# A nanobody against ferrous iron transport protein A

The target is ferrous iron transport protein A (FeoA) from Actinomycetota, a small protein associated with bacterial iron uptake. Its binding site combines an arginine-rich helical stretch with a neighbouring strand and loop. The binder is a 125-residue nanobody.

Target sequence: MGPRHGQGKHSAGRRNSEVVRLGDLKPGTTGTIQRLSCNRRLRRRLMNMGVVAGTPFEIERVAPLGDPVELKLKDFHLTLRNEEAGDIWVEVDDE

Starting nanobody: DVQLVESGGGLVNPGGSLRLSCAASGRTISNDDMGWFRQAPGKEREFVVAILPGDITLDAVSLEGRFTISRDNAKNTVYLQINSLRPEDTAVYYCASWKLSYGISPSDTSFVDYWGQGTLVTVSS

Folding the sequences together gives this model.
């Protein structure tokens, strides 16, 4: 048995300051993709398009009812329904 | 065998609009990724738009949203709507089809399973 960790030990985690759902963002927001928690079929398609952790994006348009959402990537615009956008987690840039 | 047949090309004035069609035969395309590419004189074939199952679409940023793809599964056909045409849009437009693949690249078309013969769009100046 190793010794016990019994002392106060709230160490500050090194976290991205804000990881949020893509579908909750407003036009003009920029950031990077953190992870895809969508279903396997959609995840494969997005990864095949180069949408992976670390991919930069900008929210270009959100229709008045929040659906669909258009994001700008380096080489193409990607238009998603809100339900797909809600399964994409991103880090928002510090601006 | 699988055939993709484009139609709707022609001569158009700048600022005009055009709709291209791509009728597929020999295969039901409802589960395929479908897209349009173009090749201007002296240039490489380049990506324009794609449609994936679930109404997910992509369009090339350089084309400024002027190109829209749609699909009619009952007619086994995809469409390309081109708006605000410019002389620089003069090209042969190709319909393309592929299975869910290991990558889509704007500059590398080796993933494409089937190509149409192309339809010429000429935008006068």

Residues are numbered sequentially along each chain, with no antibody numbering scheme. All structures and binding outcomes here are computed, not measured. Each candidate is built on and compared with the template, the best design so far. Edits are always in the binder.

## The CDR loops across the helix and strand

What does D33N+S101V do in CDR1 and CDR3?

Result: The candidate is far less likely to bind, by the model. In the template, D33 forms a salt bridge with target R45, and S101 has a backbone hydrogen bond with target N48. Asparagine removes the charge and valine adds a branched side chain. No reliable pose emerges, and either edit could be responsible.

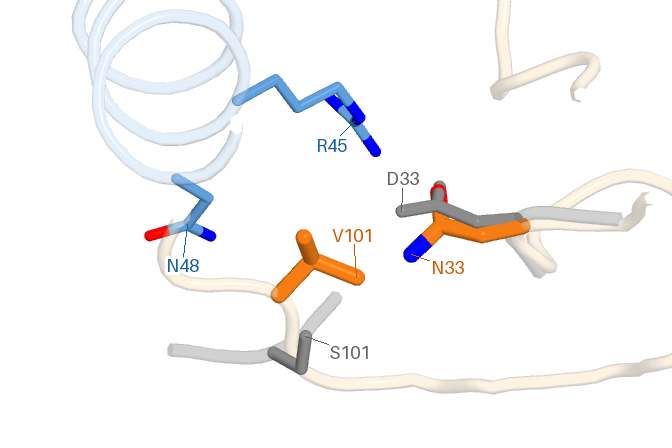
D33N+S101V laid onto the template's pose near target R45 and N48, with old side chains gray, new ones orange and target residues blue. Each close-up shows one of several predicted models, with close polar atoms joined by dashes; the discussion ignores those that don't recur across predictions.

How does L58D+I104T fare?

Result: The modelled interaction gets much weaker. L58 in CDR2 rests against target M49, F76 and L78, while I104 in CDR3 only grazes target N48. The candidate has no dependable placement. A charge against that hydrophobic patch is a plausible cause, though not tested alone.

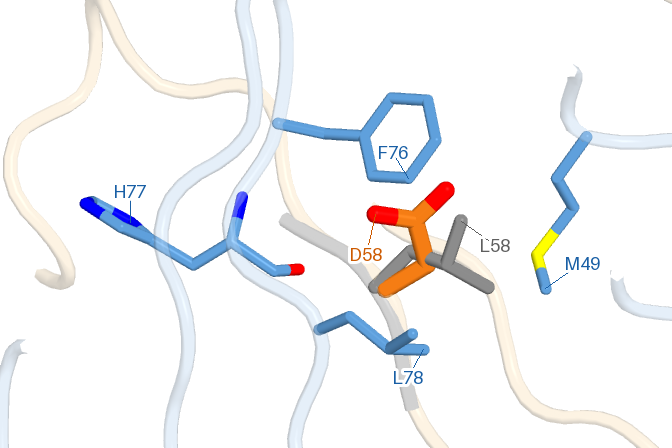
L58D laid onto the template's pose, with target M49, F76, H77 and L78.

What follows from D59N in CDR2?

Result: This candidate is far inferior by the score. D59 packs against target H77 and hydrogen-bonds to it, both backbone to backbone and through a further bond. It also lies near the like-charged target E70. Asparagine would relieve that repulsion at almost the same size, yet the pose becomes uncertain, suggesting that the carboxylate itself matters.

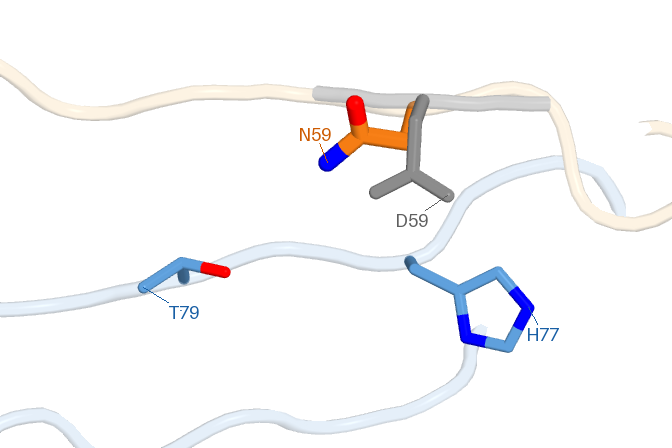
D59N beside target H77 and T79.

What happens with L58N+Y102R?

Result: By the model, binding is much less likely, and no trustworthy pose is found. Asparagine puts a polar group where leucine meets target M49, F76 and L78. Arginine replaces a CDR3 tyrosine that only brushes target N48, adding positive charge near an already positive helix. Both could be costly.

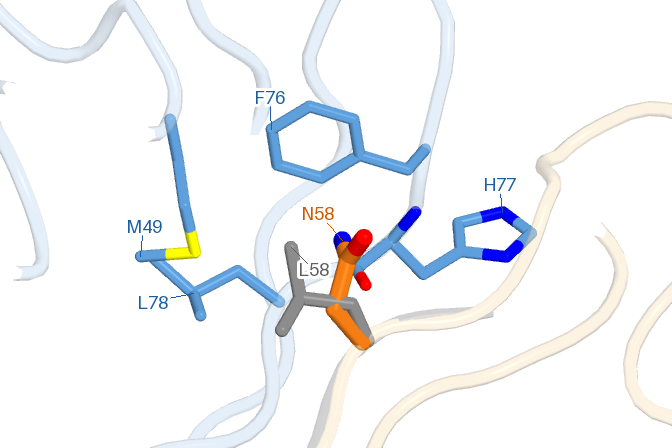
L58N laid onto the template's pose, with target M49, F76, H77 and L78.

How do the two histidines of D59H+S101H behave?

Result: The modelled interaction weakens sharply. Rings replace the aspartate bonded to target H77 and the serine beside target N48, and the model cannot place the binder with confidence. Given D59N, the loss of aspartate may be explanation enough.

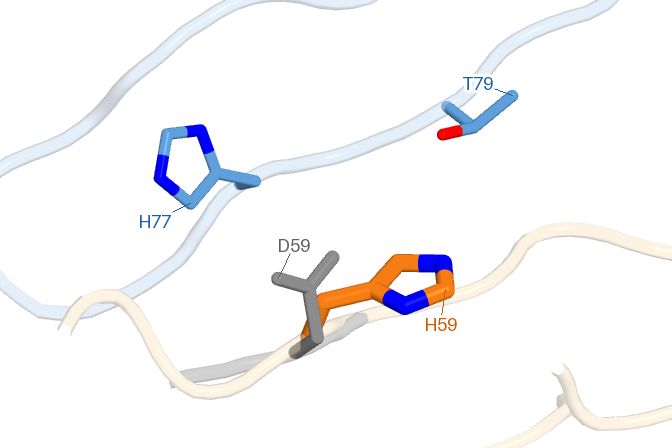
D59H beside target H77 and T79.

What does G54L+D59H do within CDR2?

Result: By the score, it is greatly inferior. G54 makes only glancing contact with target E84, and the candidate has no reliable pose to show where leucine would sit. Because D59 is also replaced, this says little about position 54.

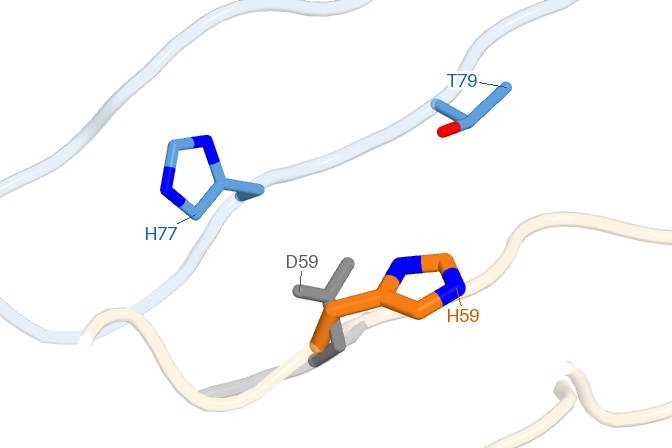
D59H, from G54L+D59H, with target H77 and T79.

## CDR3 and CDR2 around the helix

What is the effect of P106F in CDR3?

Result: The candidate is more likely to bind, by the model. Proline packs against target D75, whereas phenylalanine packs against target M49. An aromatic ring suits methionine's nonpolar side chain, and removing proline may also let the loop settle differently. P106F enters the template.

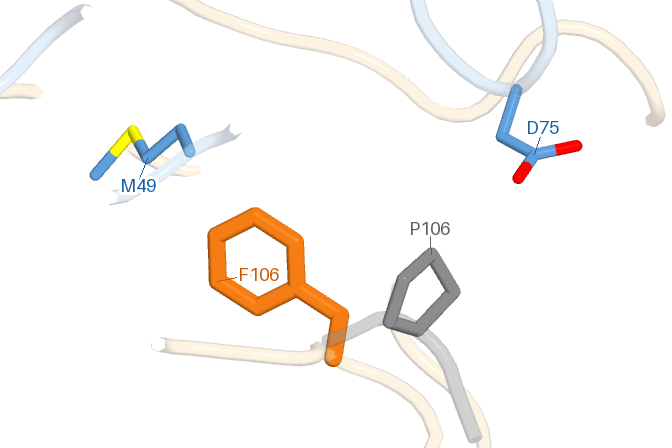
P106F with target M49 and D75.

Where does D59I+G103L lead?

Result: The modelled interaction becomes far weaker, with no credible pose. Isoleucine cannot offer side-chain hydrogen bonds to target H77, and leucine adds bulk where G103 skims target N48. The outcome fits the other D59 replacements, so G103L cannot be judged separately.

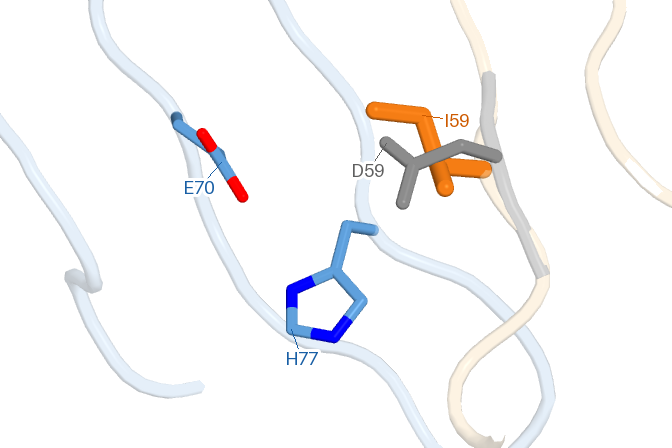
D59I beside target E70 and H77.

How does Y102V fare in CDR3?

Result: It is inferior by the score. In the current template, Y102 packs against target R44 and hydrogen-bonds to it. Valine keeps no stable target contact, and binder L100 loses its packing on R44 too. Tyrosine's reach and hydroxyl probably help hold this part of the loop to the helix.

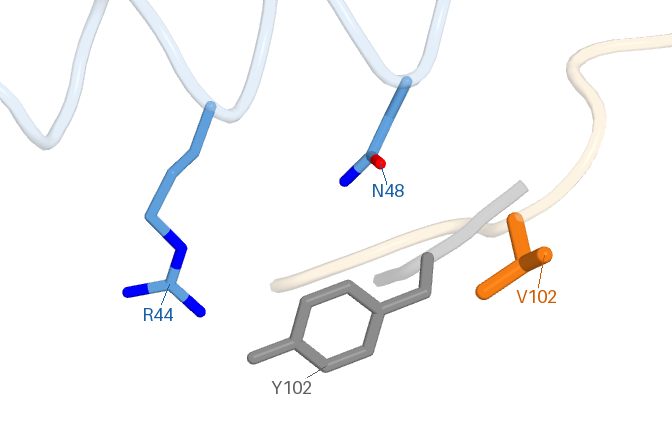
Y102V with target R44 and N48.

What comes of L100H, also in CDR3?

Result: The model rates binding as less likely. Leucine lies against both target R44 and R45, but histidine keeps only R45. Arginine has a hydrocarbon stem beneath its charged tip, and leucine appears to fit these two stems better than a polar ring does.

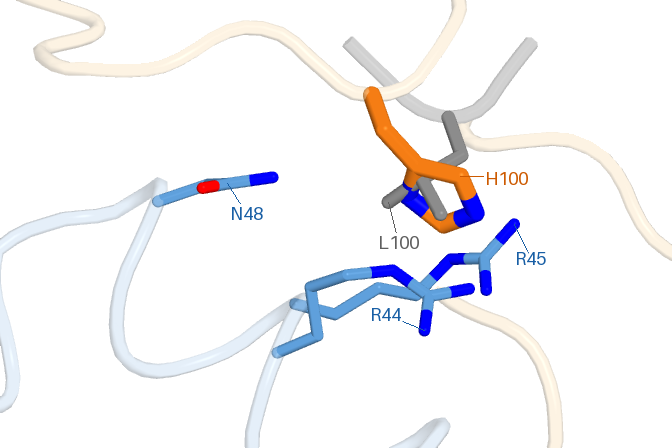
L100H with target R44, R45 and N48.

What does L52H+I104S change?

Result: The modelled interaction gets weaker. L52 in CDR2 only just reaches target M49, and histidine packs against target R45 instead. I104 now packs on M49 and shares a backbone hydrogen bond with target N48, whereas serine merely brushes N48. Binder I56 also loses target L42, and D59 is no longer close to target E70. Lost hydrophobic packing may explain the decline, though the edits are not separated.

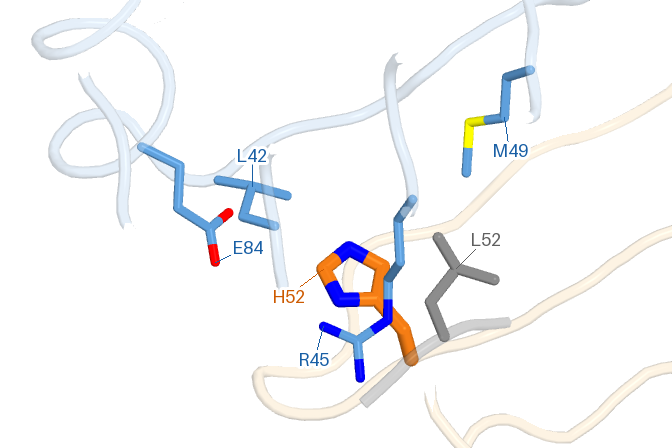
L52H with target L42, R45, M49 and E84.

How does P53W perform in CDR2?

Result: The score marks it as inferior. Proline packs on target R45, and tryptophan extends that to target R41 and L42. The added contacts do not explain the outcome; proline's rigidity may help shape the loop.

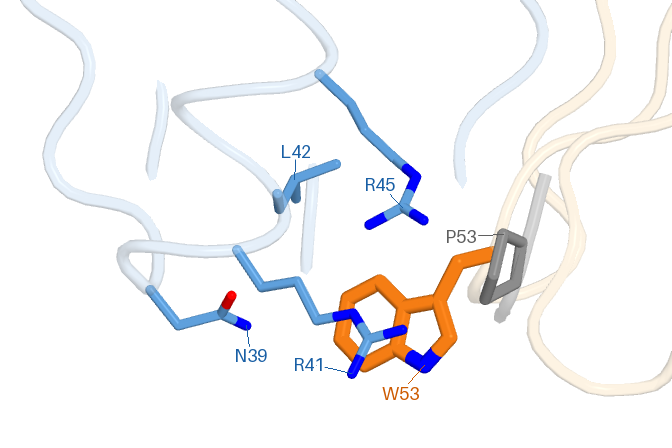
P53W with target N39, R41, L42 and R45.

## The hydrophobic patches and flanking arginines

What happens with L58A+I104F?

Result: The modelled interaction gets stronger. Alanine gives up leucine's packing on target M49, F76 and L78, retaining light contact with M49, H77 and L78. Phenylalanine packs against target N48, in place of isoleucine's backbone bond there and its contact with M49. Binder D33 gains packing on target R45.

Trimming one side chain while enlarging another may reseat the binder, but neither edit earns the credit alone. Position 58 evidently does not need leucine's bulk in this pairing. Both edits join the template.

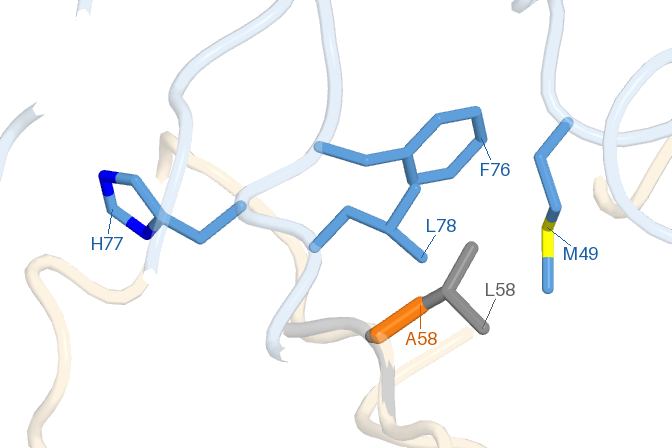
L58A with target M49, F76, H77 and L78.

What is the outcome of I56Y+G103T?

Result: The candidate is much less likely to bind, by the model. I56 in CDR2 nestles against target L42, L80 and E84, and G103 sits lightly against target N48. Both replacements are larger, so crowding at either place could explain why no convincing pose appears.

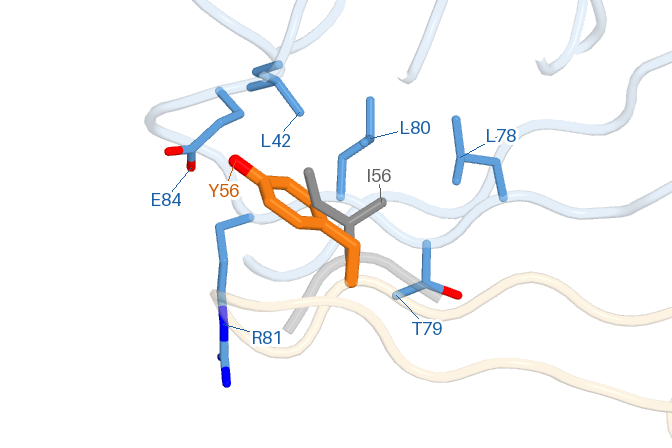
I56Y with target L42, L78, T79, L80, R81 and E84.

How does P53R+Y102W compare?

Result: It is far inferior by the score. R53 still packs on target R45 but brings its positive charge close to target R41 and R45. W102 only grazes target R44 and N48, where tyrosine packs on R44, and binder D33 loses its packing on R45. Repulsion probably adds to the cost of losing proline and tyrosine.

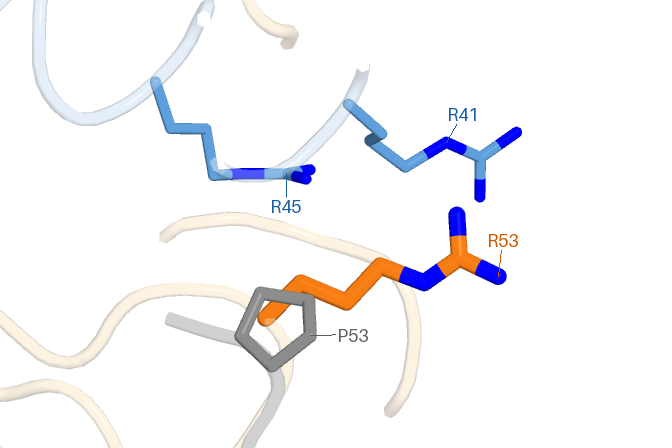
P53R beside target R41 and R45.

What does G54W+S101R do?

Result: Binding becomes more likely, by the model. Glycine scarcely reaches target R81 and E84, whereas tryptophan packs against target R41, L42 and R45. R101 keeps serine's backbone hydrogen bond with target N48. Binder F104 gains packing on target M49, while Y102 loses it on target R44.

A broad aromatic ring suits leucine and arginine neighbours, making W54 the likelier contributor, although it is not isolated. Unlike P53W, this edit reaches those residues with the proline intact. The template takes both edits.

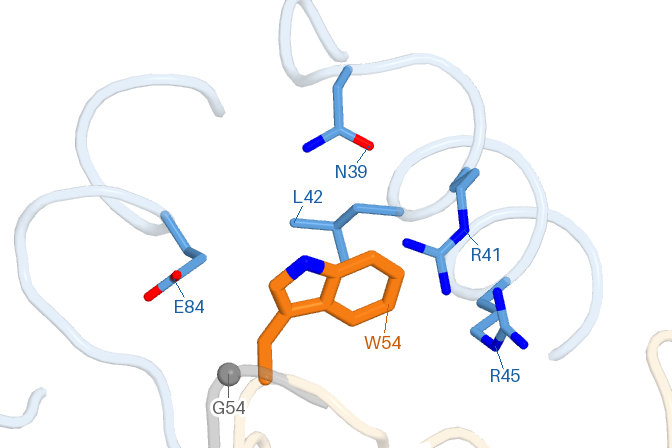
G54W with target N39, R41, L42, R45 and E84.

What follows from D33N+W54E?

Result: The modelled interaction gets weaker. N33 loses aspartate's salt bridge and packing with target R45, leaving only a light touch. E54 forms its own salt bridge with R45 and packs on target L42 and R45, but loses target R41. Binder I56 loses L42, and F104 loses a backbone hydrogen bond with target N48 that it has in this template. The relocated salt bridge apparently does not make up for these losses.

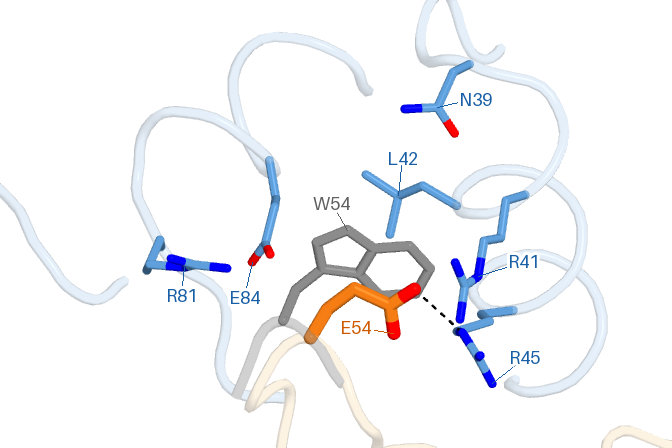
W54E with target N39, R41, L42, R45, R81 and E84.

## The whole interface

The best design carries G54W+L58A+S101R+I104F+P106F. By the model, it is far more likely to bind than the starting nanobody, and its predicted interface is moderately confident.

Final nanobody: DVQLVESGGGLVNPGGSLRLSCAASGRTISNDDMGWFRQAPGKEREFVVAILPWDITADAVSLEGRFTISRDNAKNTVYLQINSLRPEDTAVYYCASWKLRYGFSFSDTSFVDYWGQGTLVTVSS

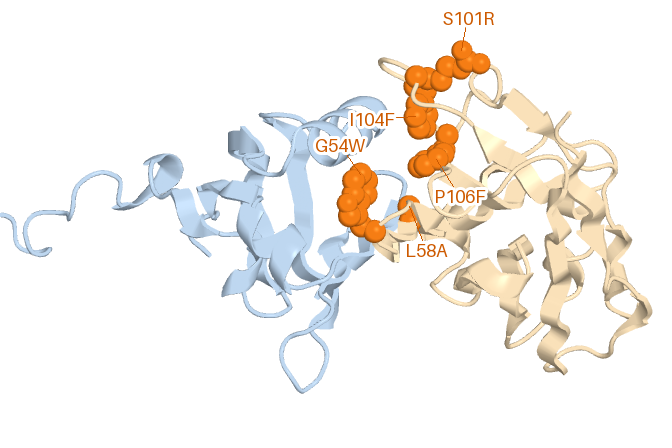
The final complex, with the target pale blue, the binder pale orange and side chains that differ from the start as orange spheres.

What does this target want from a binder?

Along the strand, the predictions favor backbone pairing: binder T57 with target T79, D59 with target H77, and framework V61 with target D75. Position 59 should stay aspartate despite the nearby target E70, since every candidate replacing it loses a reliable pose.

On the helix, they favor an acid at binder position 33 facing target R45, surrounded by nonpolar and aromatic side chains. Binder L52, P53, W54 and L100 all pack on R45, with W54 also covering target R41 and L42, and L100 reaching target R44. Tyrosine is preferred to valine at 102, although its R44 packing is absent from the final design.

For the hydrophobic surfaces, they favor I56 against target L42, L78 and L80, a small A58 against target F76, and phenylalanines at 104 and 106 against target M49. Binder R101, G103 and F104 hold target N48 through backbone hydrogen bonds.

The predictions argue against tryptophan at 53 and histidine at 100. Less certainly, because the evidence comes from paired edits, they also discourage positive charge at 53, polar side chains at 58 or 104, and extra bulk at 56 or 103.